The target is a histidine phosphatase superfamily (Branch 1) protein from Acetatifactor muris.

Target sequence: MRAMIIRHGKVDFQWRNWSTSIQFNEDCKLYDKAPIFPLVSDGTPTDYPDIFISSLRRSRETADQLSGEKEYISTKLLDEVPLSAGINSHKRLPLLFWNVCGRLQWLFNSRSQKEGRTETVYRAGQFVEMIIKRDKDCMIVTHGFFMHTLIKQMRKQGFRIHHKRFRYSNEEWVIGER

Starting minibinder sequence: DEDEEEDYEDVLKEIGKKIQKKFKKLTKKPGMSLEDIIDELKKFITKLYKKNPEKLAFIVDRG

The predicted pose of the binder on its target:
Amino acid sequence: MRAMIIRHGKVDFQWRNWSTSIQFNEDCKLYDKAPIFPLVSDGTPTDYPDIFISSLRRSRETADQLSGEKEYISTKLLDEVPLSAGINSHKRLPLLFWNVCGRLQWLFNSRSQKEGRTETVYRAGQFVEMIIKRDKDCMIVTHGFFMHTLIKQMRKQGFRIHHKRFRYSNEEWVIGER
Amino acid sequence: DEDEEEDYEDVLKEIGKKIQKKFKKLTKKPGMSLEDIIDELKKFITKLYKKNPEKLAFIVDRG
């Protein structure tokens, strides 16, 4: 079976470079509500019998622009790993600080984050098991941080994915074959 | 053959160890408030990012 994994299109949202914990959490909520820009990529292959999206707006809007308003299989299993301010701060801190600290809290399964690494690995594994049972070629529209865990679980379950990256750019895609 | 031994979790673990070591040094300094420690960690994280921005792009690319 063939799976195409794609990171959603670029979100039309401007992050504050410096924010309090409350302001950072507000920006996270606004980011989740924001539309995407028109896709820049051309010629992305989109003729797949199954199209999976996350429950987040940016994922559905990306699929709509790639394949038209077709029927998708929406699942929270493909949602981005949530990020929030893991400490209270009335002082403004850089966006870099919030991102790094939040993802370290994720790595160590800190209760300061809504979801830790163990939960992310589990739901990625559940998704991979589901697509293997369906045994159909599929397109998977998901998110830049979650893609790392998803691809790792796909490889463990016998998918061949020939490159590994520290980052997936918006609209970037990879092919896995099993 | 395209599997490098360094993955995104290993990068996070390495950064976490460096930050933890810095935090321990800061807590041993007399007269350091929690706010002072956070300010120093902010500076330290910024230095780590500037040394190798591509290695941290998977955390900071919130596009």

All structures and effects described here come from computation, not experiment.

The first mutant carries Y8T, in the binder's first helix, where Tyr8 lies against target Trp106 and His148 and hydrogen-bonds to Thr149. It ranks much higher than the start and becomes the working design. Thr8 gives up Trp106 and the hydrogen bonds, keeps His148 and reaches Phe166, while binder Glu9 now meets Trp106. The smaller side chain may let the helix settle more comfortably against the target.

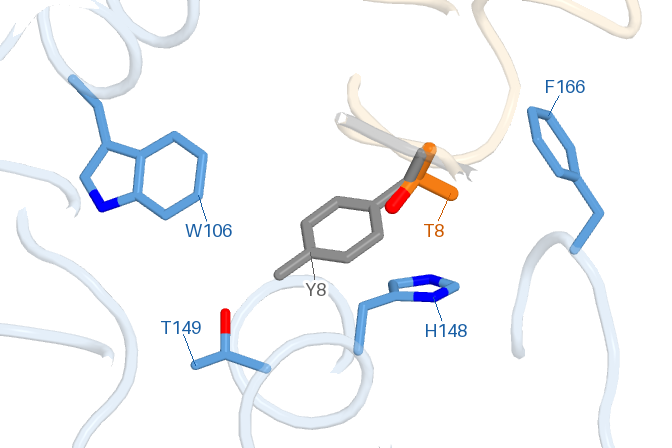
Y8T is shown with target Trp106, His148, Thr149 and Phe166, with the old side chain gray, the new one orange and target residues blue. Each close-up shows one of several predicted models, with close polar atoms joined by dashes; the text goes by what most predictions agree on, which may be fewer bonds.

Next, I59V is paired with R62P. Binder Ile59, in the third helix, contacts target Val100, Arg103 and Phe145, and Arg62, in the tail, hydrogen-bonds to target Trp15 and Asn99. This mutant ranks far below the working design. Val59 falls short of Phe145, and Pro62 rests on Trp15 and Tyr31 without either hydrogen bond. Proline has no backbone NH and restricts the chain, which may hurt here, though either swap could be responsible.

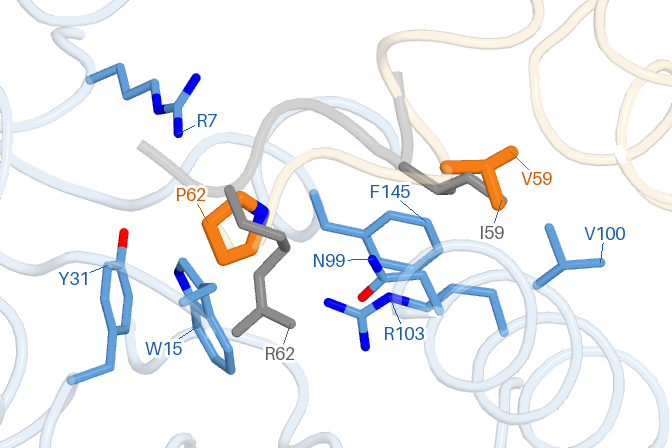
R62P and I59V appear with target Trp15, Tyr31, Asn99, Val100, Arg103 and Phe145.

K55E reverses the charge of a third-helix residue that only grazes target Phe166. The swap is predicted to destabilize the complex. Glu55 is just as peripheral, but binder Thr8 and Val11 both lose Phe166. A second acid beside binder Glu54 may disturb the local packing, although the residue's own contacts explain little.

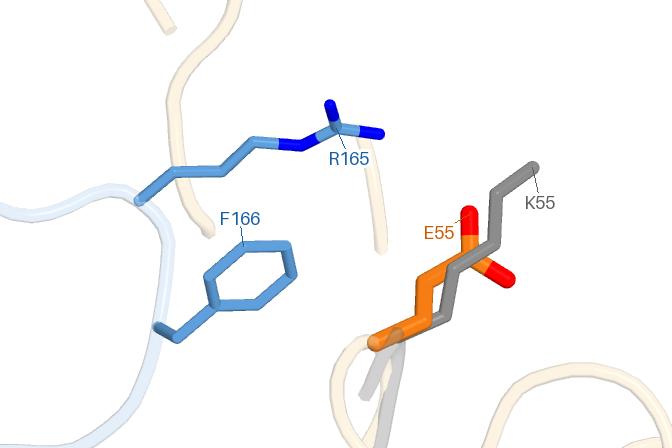
K55E is drawn beside target Arg165 and Phe166.

K42W and I59T are made together. In the binder's second helix, Lys42 lies along target Trp18, Leu93 and Pro94, while Ile59 sits on Val100, Arg103 and Phe145. The ranking is essentially unchanged, and neither swap is kept. Trp42 trades Leu93 for Phe97, and Thr59 retains only Val100. Better nonpolar contact at 42 might offset a loss at 59, or both swaps might matter little.

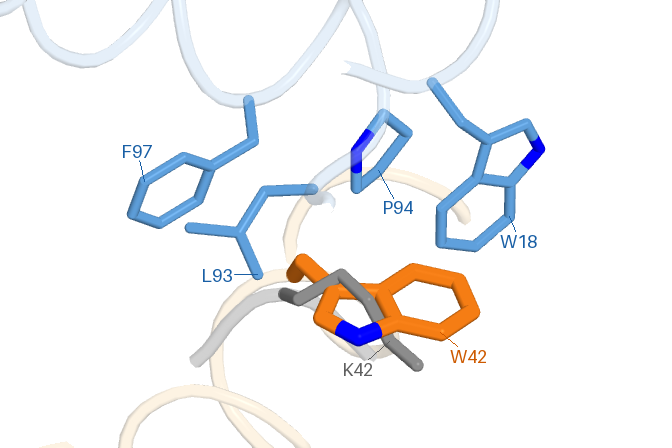
K42W is shown among target Trp18, Leu93, Pro94 and Phe97.

E6W puts a large aromatic residue in the binder's N-terminal loop, where Glu6 touches target Phe166. The mutant ranks lower. Trp6 contacts both Arg165 and Phe166, but binder Ile59 slips off Phe145. The added bulk apparently does not make up for a shift elsewhere, or for removing an acid near basic target residues.

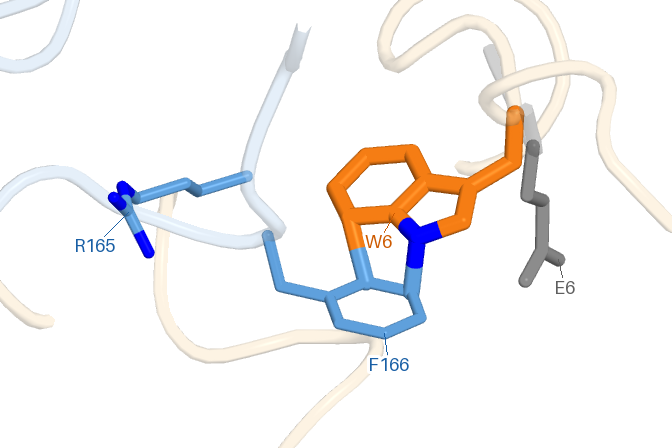
E6W appears next to target Arg165 and Phe166.

Another mutant combines V11L with I59V. Binder Val11, in the first helix, rests on target Phe166, and Ile59 on Val100, Arg103 and Phe145. The pair is predicted to destabilize the complex. Leu11 keeps Phe166, but binder Phe58 loses it, and Val59 exchanges Phe145 for Asn99. The longer leucine may crowd Phe58 away from their shared partner, though its effect cannot be separated from that of Val59.

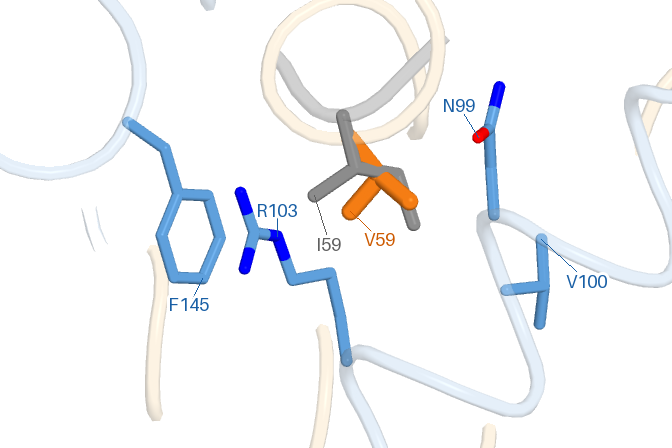
I59V is drawn with target Asn99, Val100, Arg103 and Phe145.

A57Q lengthens a third-helix alanine that sits against target Arg167. The result ranks much lower. Gln57 still touches Arg167 and no other contact changes, so the contacts do not account for the drop. There may simply be little room beyond a methyl group.

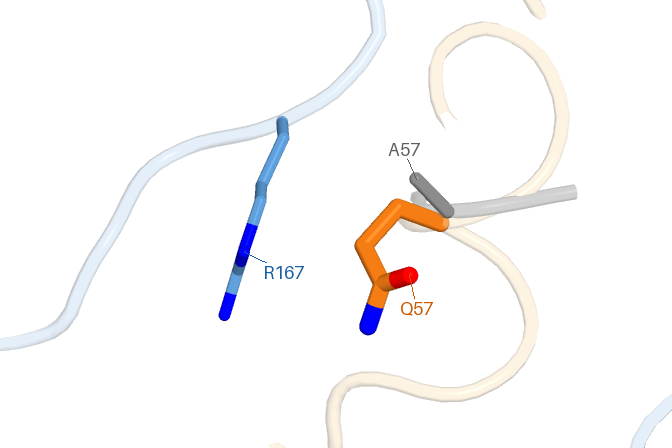
A57Q is shown against target Arg167.

V11L is then tried with A57D, changing the binder residues that touch target Phe166 and Arg167, respectively. The prediction is a strongly destabilized complex. Both new residues keep those partners, but Asp57 forms no salt bridge with the arginine, and binder Thr8 and Phe58 lose Phe166. Together with the glutamine result, this suggests that position 57 favors a small nonpolar side chain, although Leu11 may share the blame.

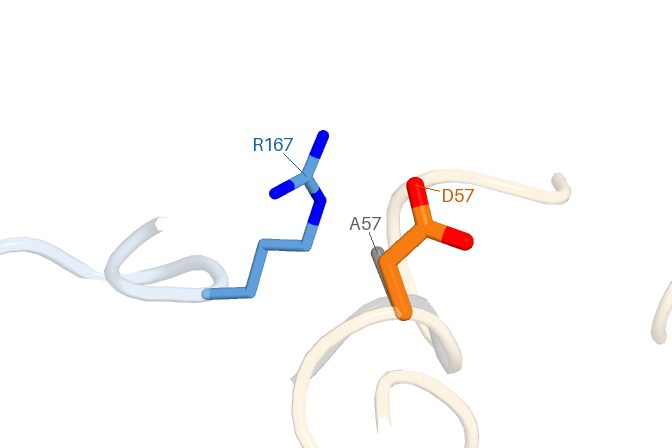
A57D appears beside target Arg167.

E6S and R62N alter both ends of the binder. Glu6 touches target Phe166, while Arg62 lies against Trp15 and Asn99 and hydrogen-bonds to each. This mutant falls far down the ranking. Ser6 keeps Phe166, and Asn62 keeps the Asn99 bond, but its backbone now bonds to Tyr31 instead of Trp15. Pro62 also lacks the Trp15 bond, so that anchor may matter, though neither swap at 62 is tested alone.

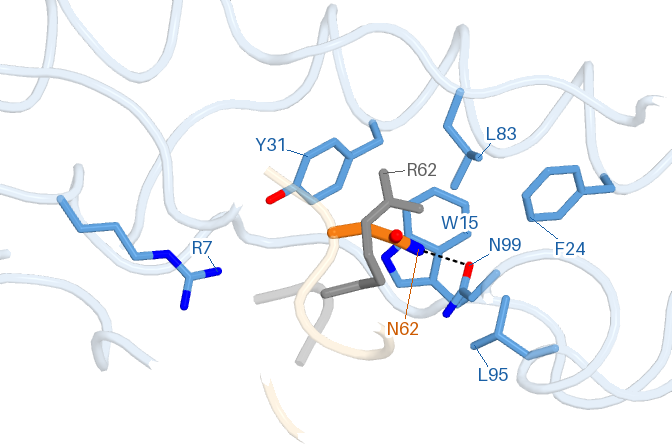
R62N is drawn with nearby target residues including Trp15, Tyr31 and Asn99.

D39E adds a methylene to a second-helix residue that has no lasting contact with the target. The mutant ranks about level with the working design and is not adopted. Glu39 finds no steady partner either, and exchanging one acid for another probably changes little.

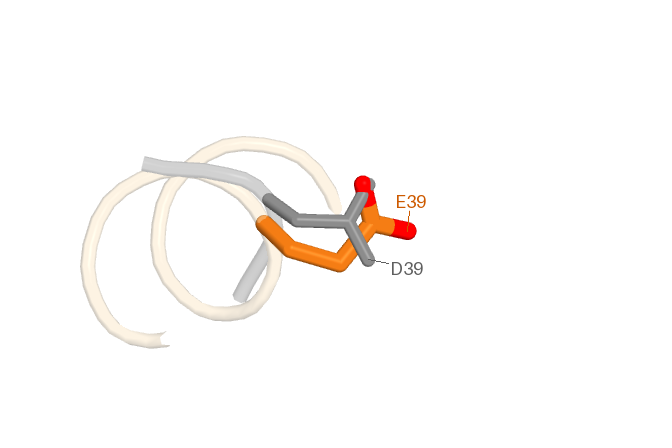
D39E is shown with no target residue close enough to draw.

I45T places a hydroxyl in the second helix, where Ile45 contacts target Leu96, Phe97 and Val100. The swap is predicted to destabilize the complex. Thr45 holds on to Val100 alone. This patch is entirely hydrophobic, and a shorter, more polar side chain probably leaves it poorly covered.

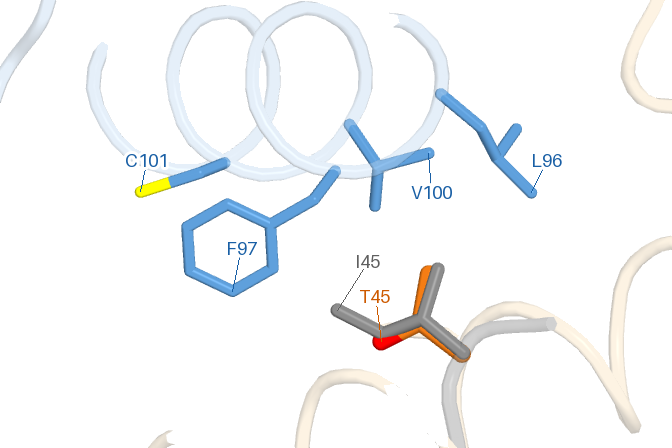
I45T appears with target Leu96, Phe97, Val100 and Cys101.

E54P changes a third-helix residue that only brushes target Phe166 and Arg167. It ranks well below the working design. Pro54 still skims Phe166, but binder Phe58 loses Arg167 and Ile59 loses Arg103. Proline probably distorts the helix that positions these residues, which would explain such a large effect from the edge of the interface.

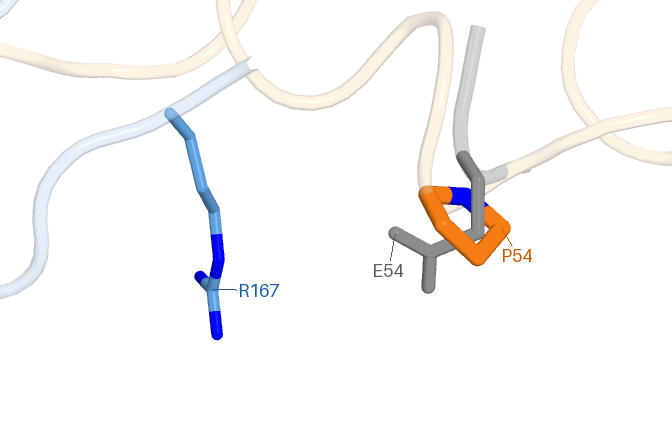
E54P is drawn near target Arg167.

E5N comes with L12I. Binder Glu5, in the N-terminal loop, forms salt bridges with target Arg155 and Lys164, and Leu12, in the first helix, sits against Leu104 and Trp106. The mutant ranks far lower. Its placement on the target is too uncertain to read new contacts from. Loss of the charge or the altered shape at 12 could each contribute.

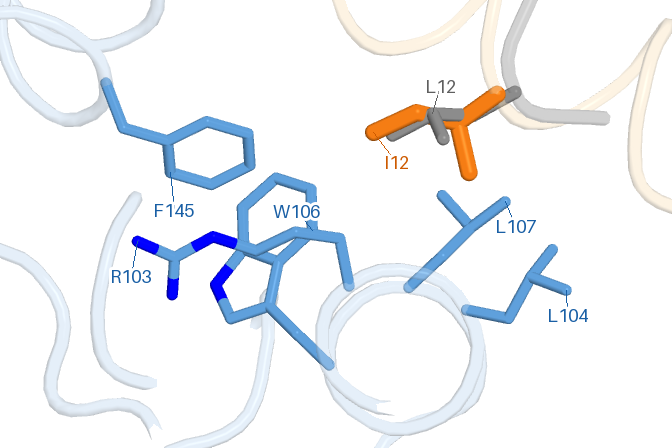
L12I is shown with target Arg103, Leu104, Trp106, Leu107 and Phe145.

K13R and K42A replace two binder lysines. Lys13, in the first helix, makes only glancing contact with target Leu107, and Lys42 runs along Trp18, Leu93 and Pro94. The pair is predicted to stabilize the complex, and this mutant becomes the working design. Arg13 settles on Leu107, despite the nearby positive charge of target Arg117. Ala42 touches Pro94 and Phe97, and binder Asp39 gains a salt bridge to target Lys91. Alanine suits a helix and removes a charge from a nonpolar patch, but neither swap can be credited alone.

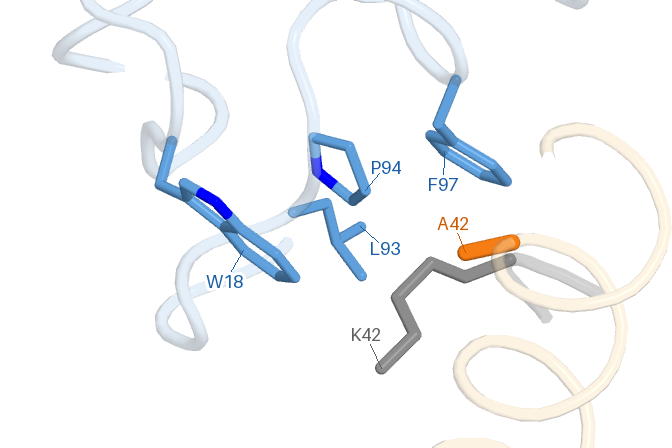
K42A appears among target Trp18, Leu93, Pro94 and Phe97.

On this background, L12I is combined with I59V. Binder Leu12 now contacts target Arg103, Leu104 and Trp106, and Ile59 contacts Asn99, Val100 and Arg103. A large destabilization is predicted. Val59 keeps the same partners, while Ile12 leaves Arg103 and adds Leu107 and Phe145, and binder Thr8 loses Phe166. Both mutants containing Ile12 fare badly, hinting that branching close to the backbone fits poorly here, although each carries a second swap.

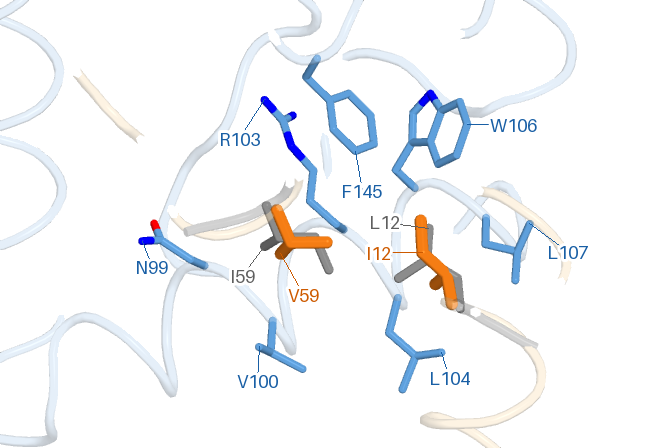
L12I and I59V are drawn with target residues including Val100, Arg103, Leu104, Trp106 and Phe145.

F58I removes the aromatic ring from a third-helix residue that contacts target Phe145, His148 and Phe166. The mutant ranks much lower. Ile58 loses Phe145 and picks up Arg167, while binder Thr8 and Val11 both come off Phe166. The flat ring probably fills this aromatic site and supports the neighboring helix in a way isoleucine cannot.

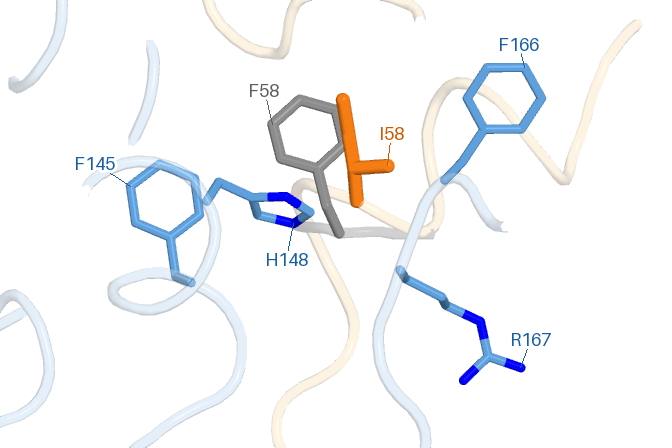
F58I is shown with target Phe145, His148, Phe166 and Arg167.

E5Y and I59Y introduce two tyrosines. Binder Glu5 has no stable contact in the current working design, and Ile59 lies on target Asn99, Val100 and Arg103. Together they are predicted to destabilize the complex markedly. Tyr5 hardly reaches Arg165. Tyr59 keeps its partners and adds a backbone hydrogen bond to Asn99, but binder Asp61 loses its backbone bond to target Arg7. The large ring may displace the tail, though losing the acid at 5 could also count.

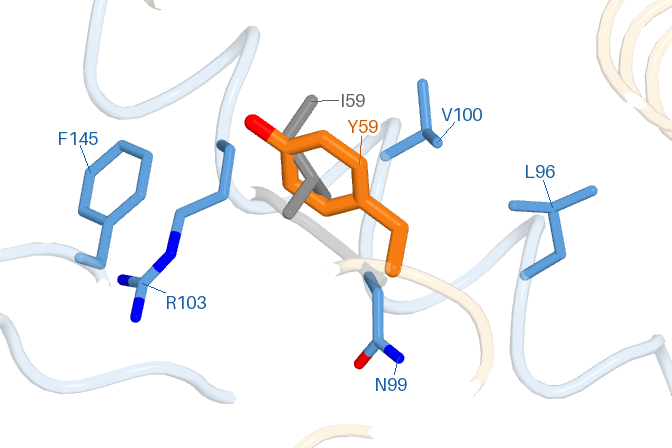
I59Y appears with target Leu96, Asn99, Val100, Arg103 and Phe145.

The best design overall carries Y8T, K13R and K42A. It ranks far above the start, and its interface is predicted with confidence.

Final sequence: DEDEEEDTEDVLREIGKKIQKKFKKLTKKPGMSLEDIIDELAKFITKLYKKNPEKLAFIVDRG

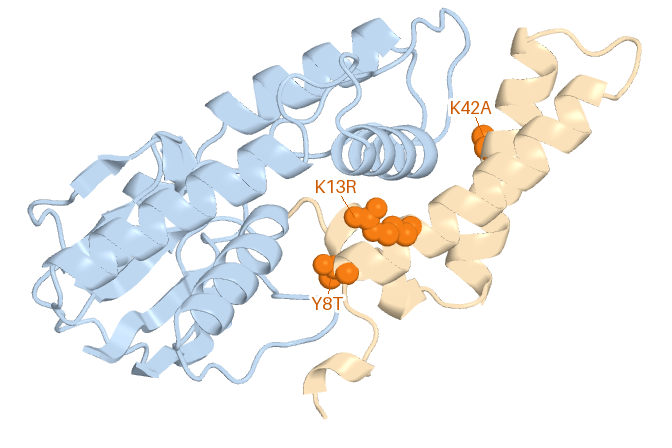
The whole final complex is shown with the target pale blue, the binder pale orange and the side chains that differ from the start as orange spheres.

For this target, the predictions favor closely fitted hydrophobic side chains bordered by acids. The clearest preferences come from single swaps in the binder: threonine over tyrosine at 8, beside target His148 and Phe166; phenylalanine at 58, among Phe145, His148 and Phe166; alanine at 57, against Arg167; and isoleucine at 45, over Leu96, Phe97 and Val100. Paired swaps give weaker support for keeping binder Val11, Leu12, Ile59 and Arg62, and for using Arg13 together with Ala42.

In the final model, binder Glu2, Asp7, Glu9 and Asp39 form salt bridges with target Arg155, Lys152, Arg117 and Lys91, respectively, and binder Asp61 pairs with Arg7 and Arg167. The tail's backbone also hydrogen-bonds to the target, including Trp15 and Asn170. Most of these links are not tested individually, and acids are not favored everywhere, as Glu55 shows.

The predictions argue against bulky aromatics at binder positions 6 and 8, longer polar residues at 57, proline at 54, a small polar residue at 45 and loss of the ring at 58. They favor designs in which binder residues 8, 11 and 58 all meet target Phe166, an arrangement that many of the lower-ranked mutants disrupt.